The target is Polyketide cyclase / dehydrase and lipid transport, from Actinomycetes.

Target sequence: MSEFETRRRMPAPAGHVYAVASDAAHLNEWLPEPVAVPPSGRRDRLRLEWNGGWLQVAPGAAGTSHATLHLSVPAGQDRDDVPARIRESLDRLAVLSGSPG

Starting nanobody, numbered sequentially along its chain: QVQLVESGGGLVQAGGSLRLSCAASGFTGTIIWMGWYRQAPGKQRELVAAINKRGGPMYADFVEGRFTISRGNAKNTVYLQMNSLSVEDTAVYYCATLNRDLGGRVTFYWGQGTQVTVSS

Structure prediction before any mutation:
């Protein structure tokens, strides 16, 4: 297994970002890959986990937060684009969180 | 077939301005958000700005108030007004959209890109 992890600043409070990320209606709008089993959430920790990855959200400076996305990718799969896919996934979550610029 | 057509790129002097346009066609459902990415040679593609269906605009930190994203009168059009351009803004700018089709499938689409070149 190869591990890939990227952290991104989010333009919304941690609780809001987590609420968007964990909403079933939004899962396929930001997840980096389809998942066979829906992610399980830990609202008290702002953490979402699935087979092959997790998302962790934490408070940042006033009105902002940080999101960390972690993926475990089987050895021998095409891994060259995984860092880009993680960044794009976090970009989507940031946009869906809907913060004024 | 969803198609994204960018326009407005070109050569501009440092300190100058450009306005990029993107029109989306061929979709069969809802555009969740539209935005712009850019990619300079040898660098990773990076988000510049986006506007979602529900909220206002979002900008990358490096924009620093210089760019403005807006929706056009046609609901499937987005613009990027770029002011105070510098050489570091030289890149291919890609329109991007997240779309939900009538069957509920969500797909991310890219345009072919438009070149922006900022000269000193």
């Amino acid at each position: 297994m190869s591990e890939f992890e990227t952290r991104r600043r989010m333009p919304a409070p941690a609780g809001h970002v987590y609420a968007v990320a964990s909403d079933a209606a939004h899962l396929n709008e930001w997840l980096p890959e389809p998942v066979a089993v829906p992610p399980s959430g830990r609202r008290d920790r702002l953490r979402l986990e699935w087979n092959g990855g997790w998302l962790q959200v934490a408070p940042g400076a006033a009105g902002t937060s940080h999101a960390t996305l972690h993926l475990s990718v089987p050895a021998g799969q095409d891994r060259d684009d995984v860092p880009a896919r993680i960044r794009e996934s976090l970009d989507r979550l940031a946009v869906l969180s809907g913060s004024p610029g | 077939q969803v198609q994204l057509v960018e326009s407005g790129g070109g050569l501009v002097q440092a300190g100058g301005s450009l306005r990029l346009s993107c029109a989306a066609s061929g979709f069969t459902g809802t555009i969740i958000w539209m935005g712009w990415y850019r990619q300079a040679p040898g660098k990773q593609r990076e988000l510049v700005a986006a506007i979602n269906k529900r909220g206002g605009p979002m900008y990358a930190d490096f924009v620093e108030g210089r760019f403005t994203i807006s929706r056009g009168n046609a609901k499937n059009t987005v613009y990027l007004q770029m002011n105070s351009l510098s050489v570091e803004d030289t890149a291919v700018y890609y329109c991007a959209t997240l779309n939900r089709d009538l069957g509920g499938r969500v797909t991310f689409y890219w345009g072919q890109g438009t070149q922006v070149t900022v000269s000193s």

All structures here, and all verdicts on whether binding rises, falls or holds, are computed rather than measured.

What happens when V106S puts a small polar side chain in the binder's CDR3?

Prediction: The candidate is a poorer predicted binder than the start. Valine rests against target N28 and E29, whereas with serine the complex cannot be modelled reliably. Valine's nonpolar bulk may help seat this loop.

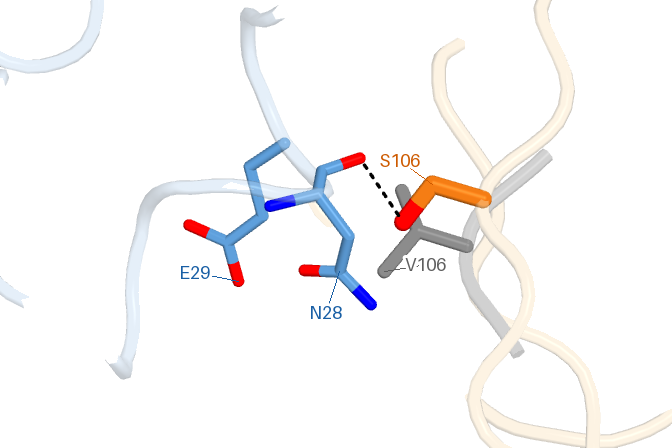
V106S beside target N28 and E29, with the old side chain gray, the new one orange and target residues blue. These views use one predicted model apiece and draw its polar contacts as dashes; the description keeps to bonds found in a majority of the models.

How does the starting design respond to G56F, which adds an aromatic ring to CDR2?

Prediction: The mutation is predicted to be harmless, but brings no gain and is not kept. Glycine grazes target S99, while phenylalanine lies against P100, a contact that apparently adds little.

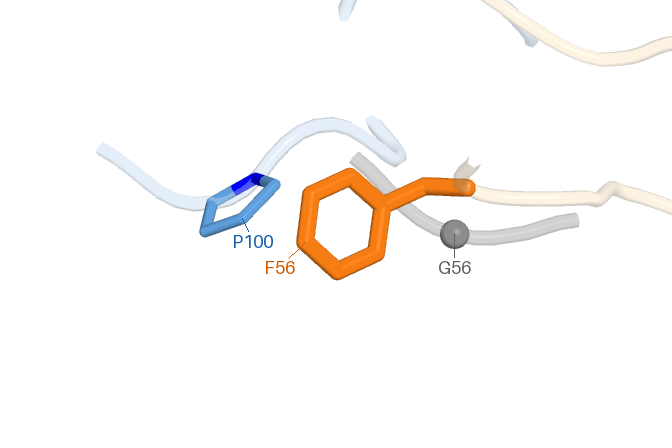
G56F with target P100.

What if Y59V trades a CDR2 tyrosine for the smaller valine?

Prediction: This is a better predicted binder and becomes the best design so far. Tyrosine leans on target G101, while valine has no lasting contact. However, binder N52 gains a hydrogen bond to the target backbone at G98, and binder R54 gains bonds to it at L96 and G98. Removing the ring may let CDR2 settle against this stretch.

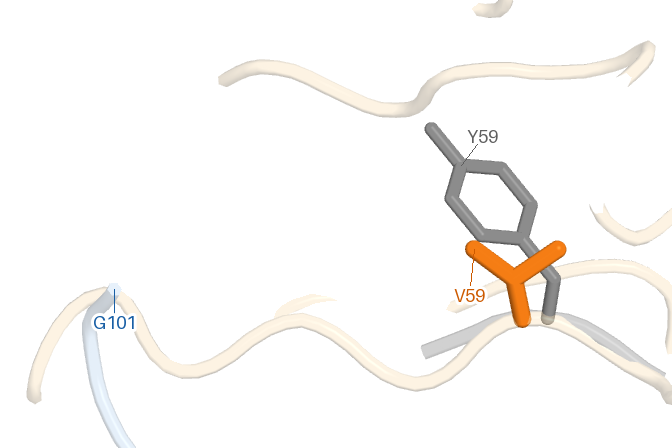
Y59V with target G101.

With Y59V carried forward, what does an acidic side chain in CDR2, G55D, do?

Prediction: It is predicted to be very harmful. Glycine only brushes target P100, and the aspartate candidate has no dependable placement. The loop may need glycine's small size or backbone freedom.

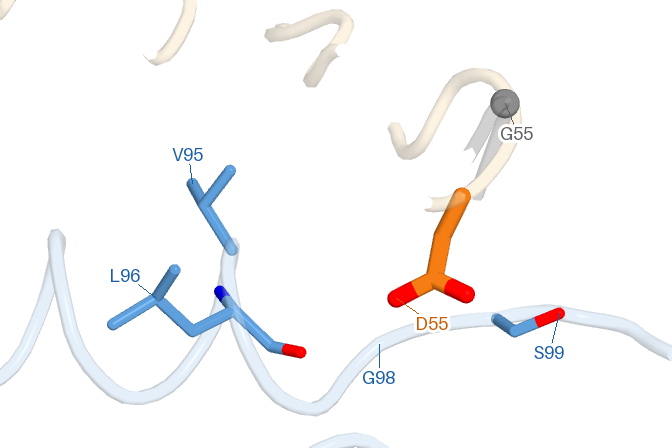
G55D near target V95, L96, G98 and S99.

Next door, what comes of shortening arginine to histidine with R54H?

Prediction: The result is a poorer predicted binder than the best design so far. Arginine hydrogen bonds to the backbone of target L96 and G98. Histidine makes no consistent contact, perhaps for lack of reach.

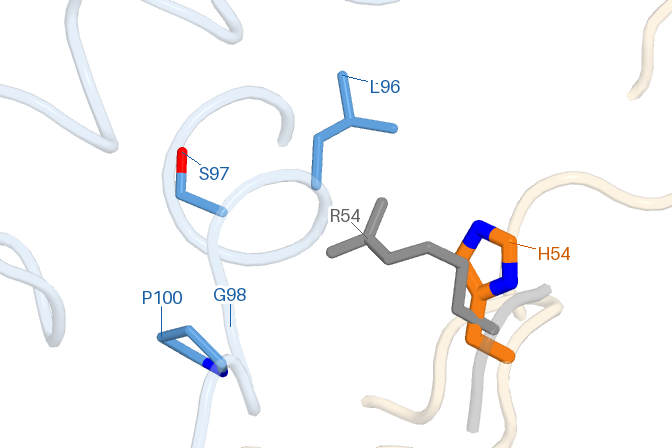
R54H near target L96, S97, G98 and P100.

How does a flexible amide fare in CDR2, as G56Q?

Prediction: The mutation is predicted to be harmful. Glycine now skims target V95, G98, S99 and P100, while glutamine presses on P100. Despite added contacts with target R87 and R92, binder N52 loses both backbone bonds and binder R54 loses its bond to target L96. Since phenylalanine is tolerated here in the starting design, these losses are a likelier cause than bulk alone.

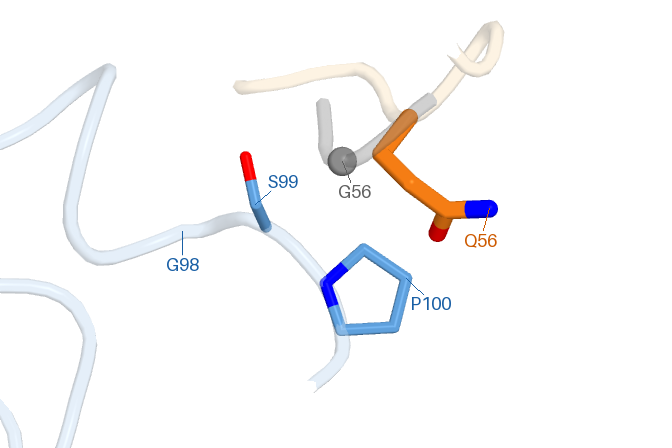
G56Q with target G98, S99 and P100.

What if V106H places a polar ring in CDR3?

Prediction: This candidate is a far poorer predicted binder. Valine's fit against target N28 and E29 gives way to an uncertain binding arrangement. Histidine may be too large or too polar for the spot.

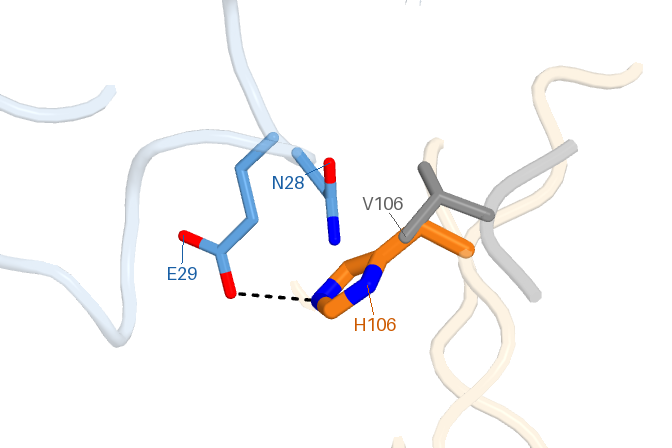
V106H with target N28 and E29.

In the same loop, what is the effect of adding a negative charge with G104E?

Prediction: It is predicted to be harmless, though it is not adopted. Glycine's backbone hydrogen bonds to target N28, which glutamate merely grazes. That bond alone seems dispensable.

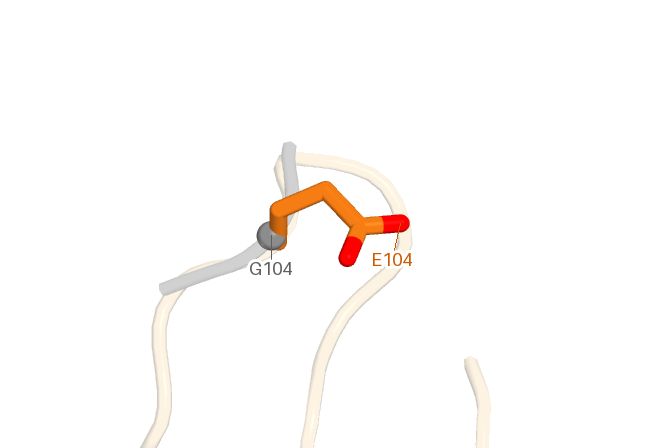
G104E, with no target residue close enough to be drawn.

How does V106I, which enlarges the side chain by one carbon, compare?

Prediction: Isoleucine makes a poorer predicted binder. It keeps valine's contact with target N28 but not E29. Binder R100 and G104 also lose their hydrogen bonds to target N28, and R100 stops resting against target E29. With serine and histidine also unfavorable, the site appears to suit valine's particular shape.

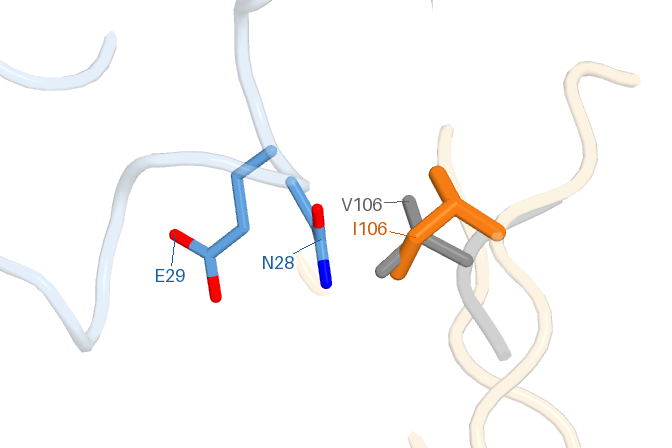
V106I with target N28 and E29.

What happens when M58T replaces a long CDR2 side chain with a short one bearing a hydroxyl?

Prediction: The candidate is a far better predicted binder, making Y59V/M58T the best design so far. Methionine lies against target V95. Threonine touches both A94 and V95 and hydrogen bonds to the A94 backbone, so its mix of polar and nonpolar groups probably suits this helix end. Meanwhile, binder Y37 switches its hydrogen bond from target D91 to E88, and binder W33 loses contact with target R92.

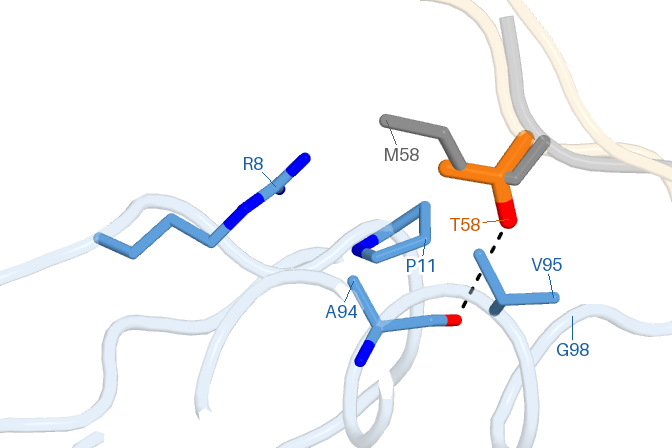
M58T among target R8, P11, A94, V95 and G98.

On that background, what does a smaller aromatic ring in CDR1, W33F, do?

Prediction: It is predicted to be helpful, and Y59V/M58T/W33F is now the best design so far. Tryptophan meets only target V95, whereas phenylalanine meets R92 too. The smaller ring may fit more snugly between the valine and the arginine's carbon chain.

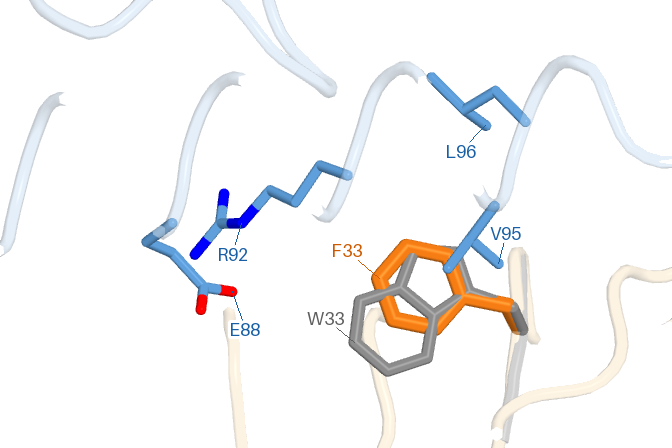
W33F with target E88, R92, V95 and L96.

What if F33I exchanges that ring for a branched nonpolar side chain?

Prediction: The candidate is an equally good predicted binder, so phenylalanine stays. Isoleucine retains target R92 and V95 and adds L96. Binder T58 loses its hold on target A94, and binder Y37 returns to target D91. The gains and losses may cancel.

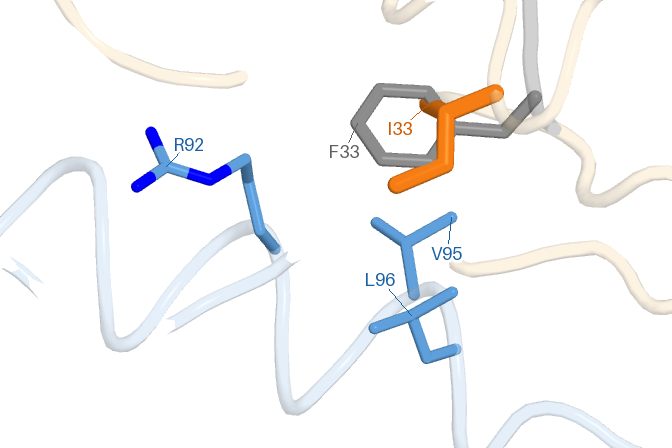
F33I with target R92, V95 and L96.

How does R54H fare now that the binder carries T58 and F33?

Prediction: This time it is predicted to be harmless, though it is not kept. Arginine's backbone bonds to target L96 and G98 give way to a faint touch on P100, and binder G104 loses its bond to target N28. The contacts do not explain the difference from before, although the improved interface may depend less on arginine.

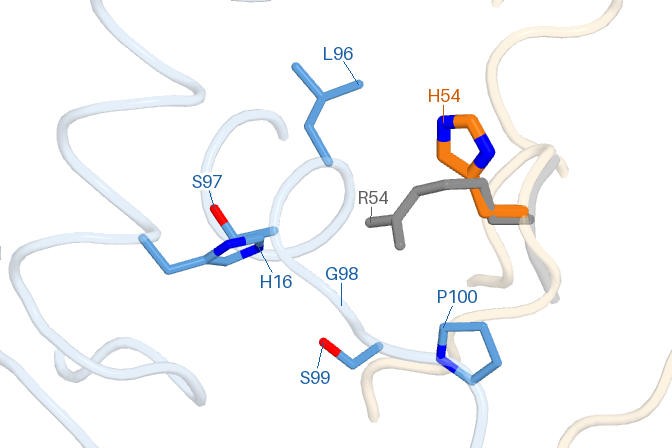
R54H near target H16 and L96 through P100.

What about removing that side chain altogether with R54G?

Prediction: Predicted binding is about unchanged, and arginine remains. Glycine gives up the same backbone bonds and only skims target P100, while binder N52 gains packing against target V95. Arginine appears optional in this background.

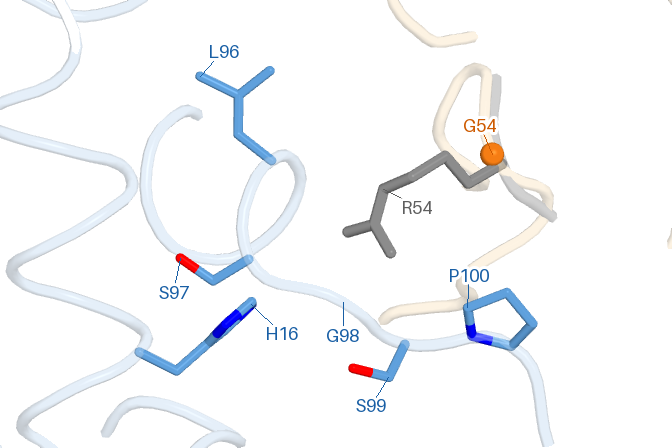
R54G near target H16 and L96 through P100.

What follows when N52L swaps a CDR2 amide for a similarly sized nonpolar group?

Prediction: The swap is predicted to be harmful. Asparagine hydrogen bonds to the backbone of target V95 and G98, which leucine's side chain cannot do. Leucine rests against V95 and L96 instead, and binder R54 loses its bond to target L96. Packing seems an inadequate substitute here.

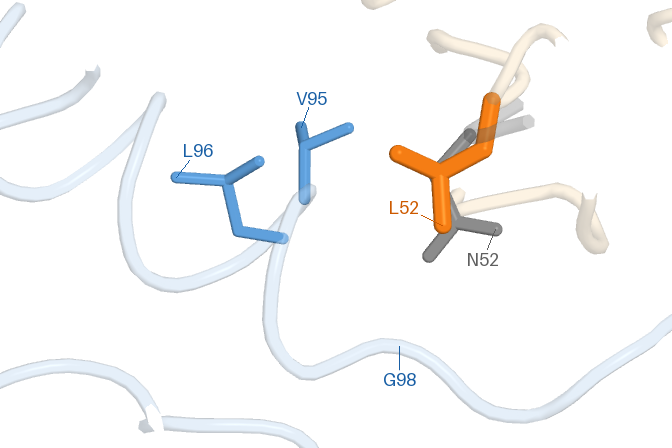
N52L with target V95, L96 and G98.

How does a positive charge in CDR1, I32K, affect the design?

Prediction: It is predicted to be harmless but is not carried forward. Like isoleucine, lysine lies along target E29, and it adds a salt bridge to it and a contact with L96. The cost of stripping water from the charges, or binder T58's lost packing against target A94, may offset the gain.

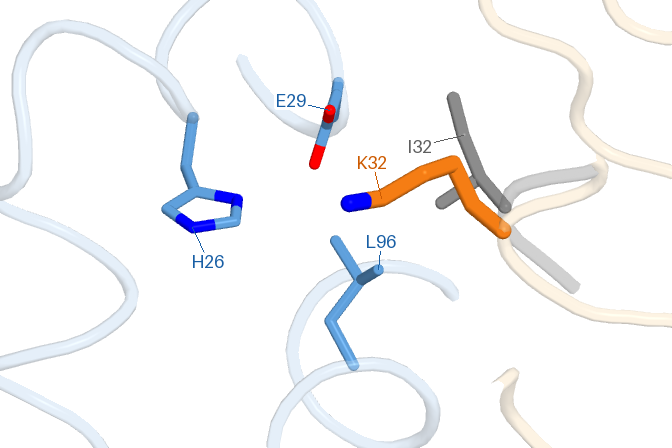
I32K with target H26, E29 and L96.

What does a long, positive side chain do in CDR2, as G55R?

Prediction: It yields a far poorer predicted binder. Where glycine brushes target P100, arginine presses against G98. Binder N52 loses its bond to that residue, and binder Y37 shifts from target E88 to D91. Both charges fare badly at position 55, suggesting that the loop needs glycine itself.

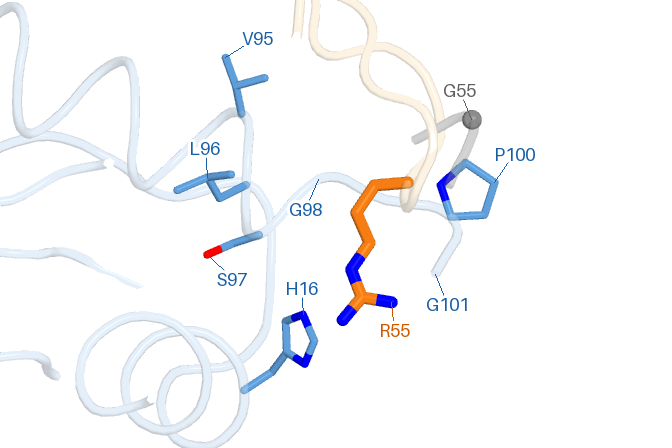
G55R near target H16, V95 through G98, P100 and G101.

What if F33D puts a carboxylate in place of the CDR1 ring?

Prediction: This mutation is predicted to be severely harmful. Phenylalanine covers target R92 and V95, while aspartate leaves the binder without a reliable placement. Although it could in principle pair with R92, this patch appears to need a nonpolar partner.

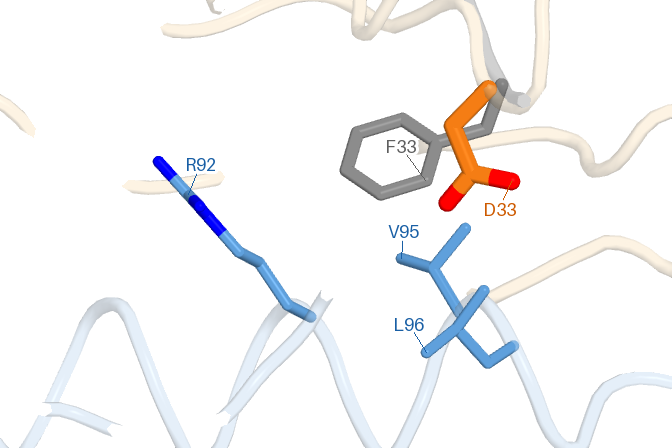
F33D laid onto the earlier design's pose, with target R92, V95 and L96.

What comes of enlarging a CDR3 ring with F108W?

Prediction: The candidate is neither a better nor a poorer predicted binder, and is set aside. Tryptophan sits against target E88 and R92, which phenylalanine hardly reaches. In a possible trade-off, binder Y37 and L98 lose packing against target E88 and E29 respectively, and binder R100 loses its bond to the backbone of target A25.

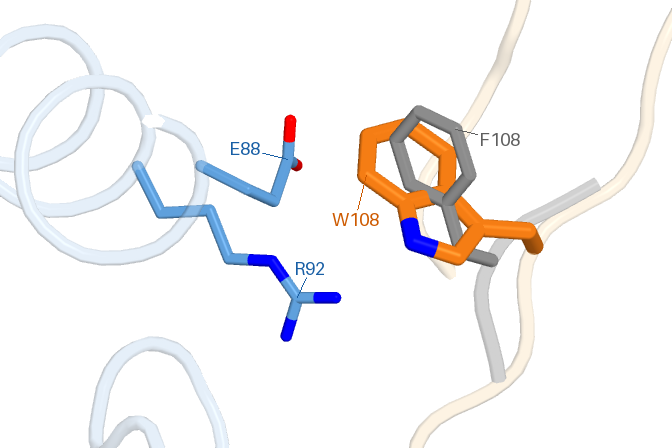
F108W with target E88 and R92.

The best design overall is W33F/M58T/Y59V, a far better predicted binder than the start, with a confidently modelled interface.

Its sequence: QVQLVESGGGLVQAGGSLRLSCAASGFTGTIIFMGWYRQAPGKQRELVAAINKRGGPTVADFVEGRFTISRGNAKNTVYLQMNSLSVEDTAVYYCATLNRDLGGRVTFYWGQGTQVTVSS

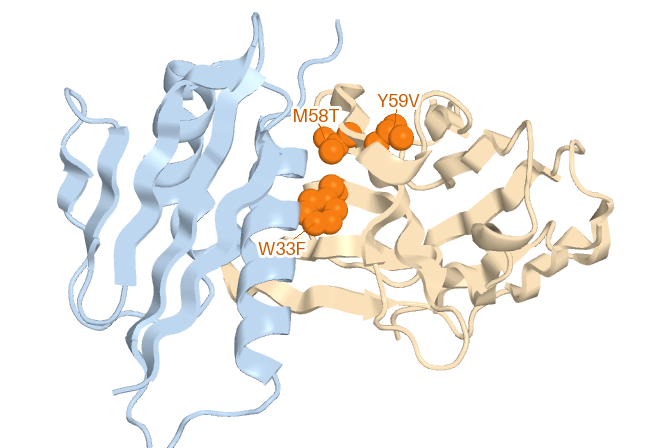
The final complex, with the target pale blue, the binder pale orange and the W33F/M58T/Y59V side chains as orange spheres.

The predictions favor a binder that surrounds target V95 with nonpolar contacts while hydrogen bonding to the nearby backbone. On the binder, that means phenylalanine or isoleucine at 33, asparagine at 52 and threonine at 58, supported by glycine at 55 and valine rather than tyrosine at 59. Binder R54 also bonds to that backbone but is replaceable once T58 and F33 are present.

At target N28 and E29, the predictions favor the compact binder V106, alongside binder R100 and its salt bridge to E29. Framework residues Y37, Q44, L47 and D61 meet target E88, R87, D91 and R9 respectively, though no candidate tests them. The choices to avoid in the binder are a charged side chain at 55, aspartate at 33, leucine at 52, glutamine at 56, and serine, histidine or isoleucine at 106. Extra contacts from binder K32, F56 or W108 bring no predicted advantage.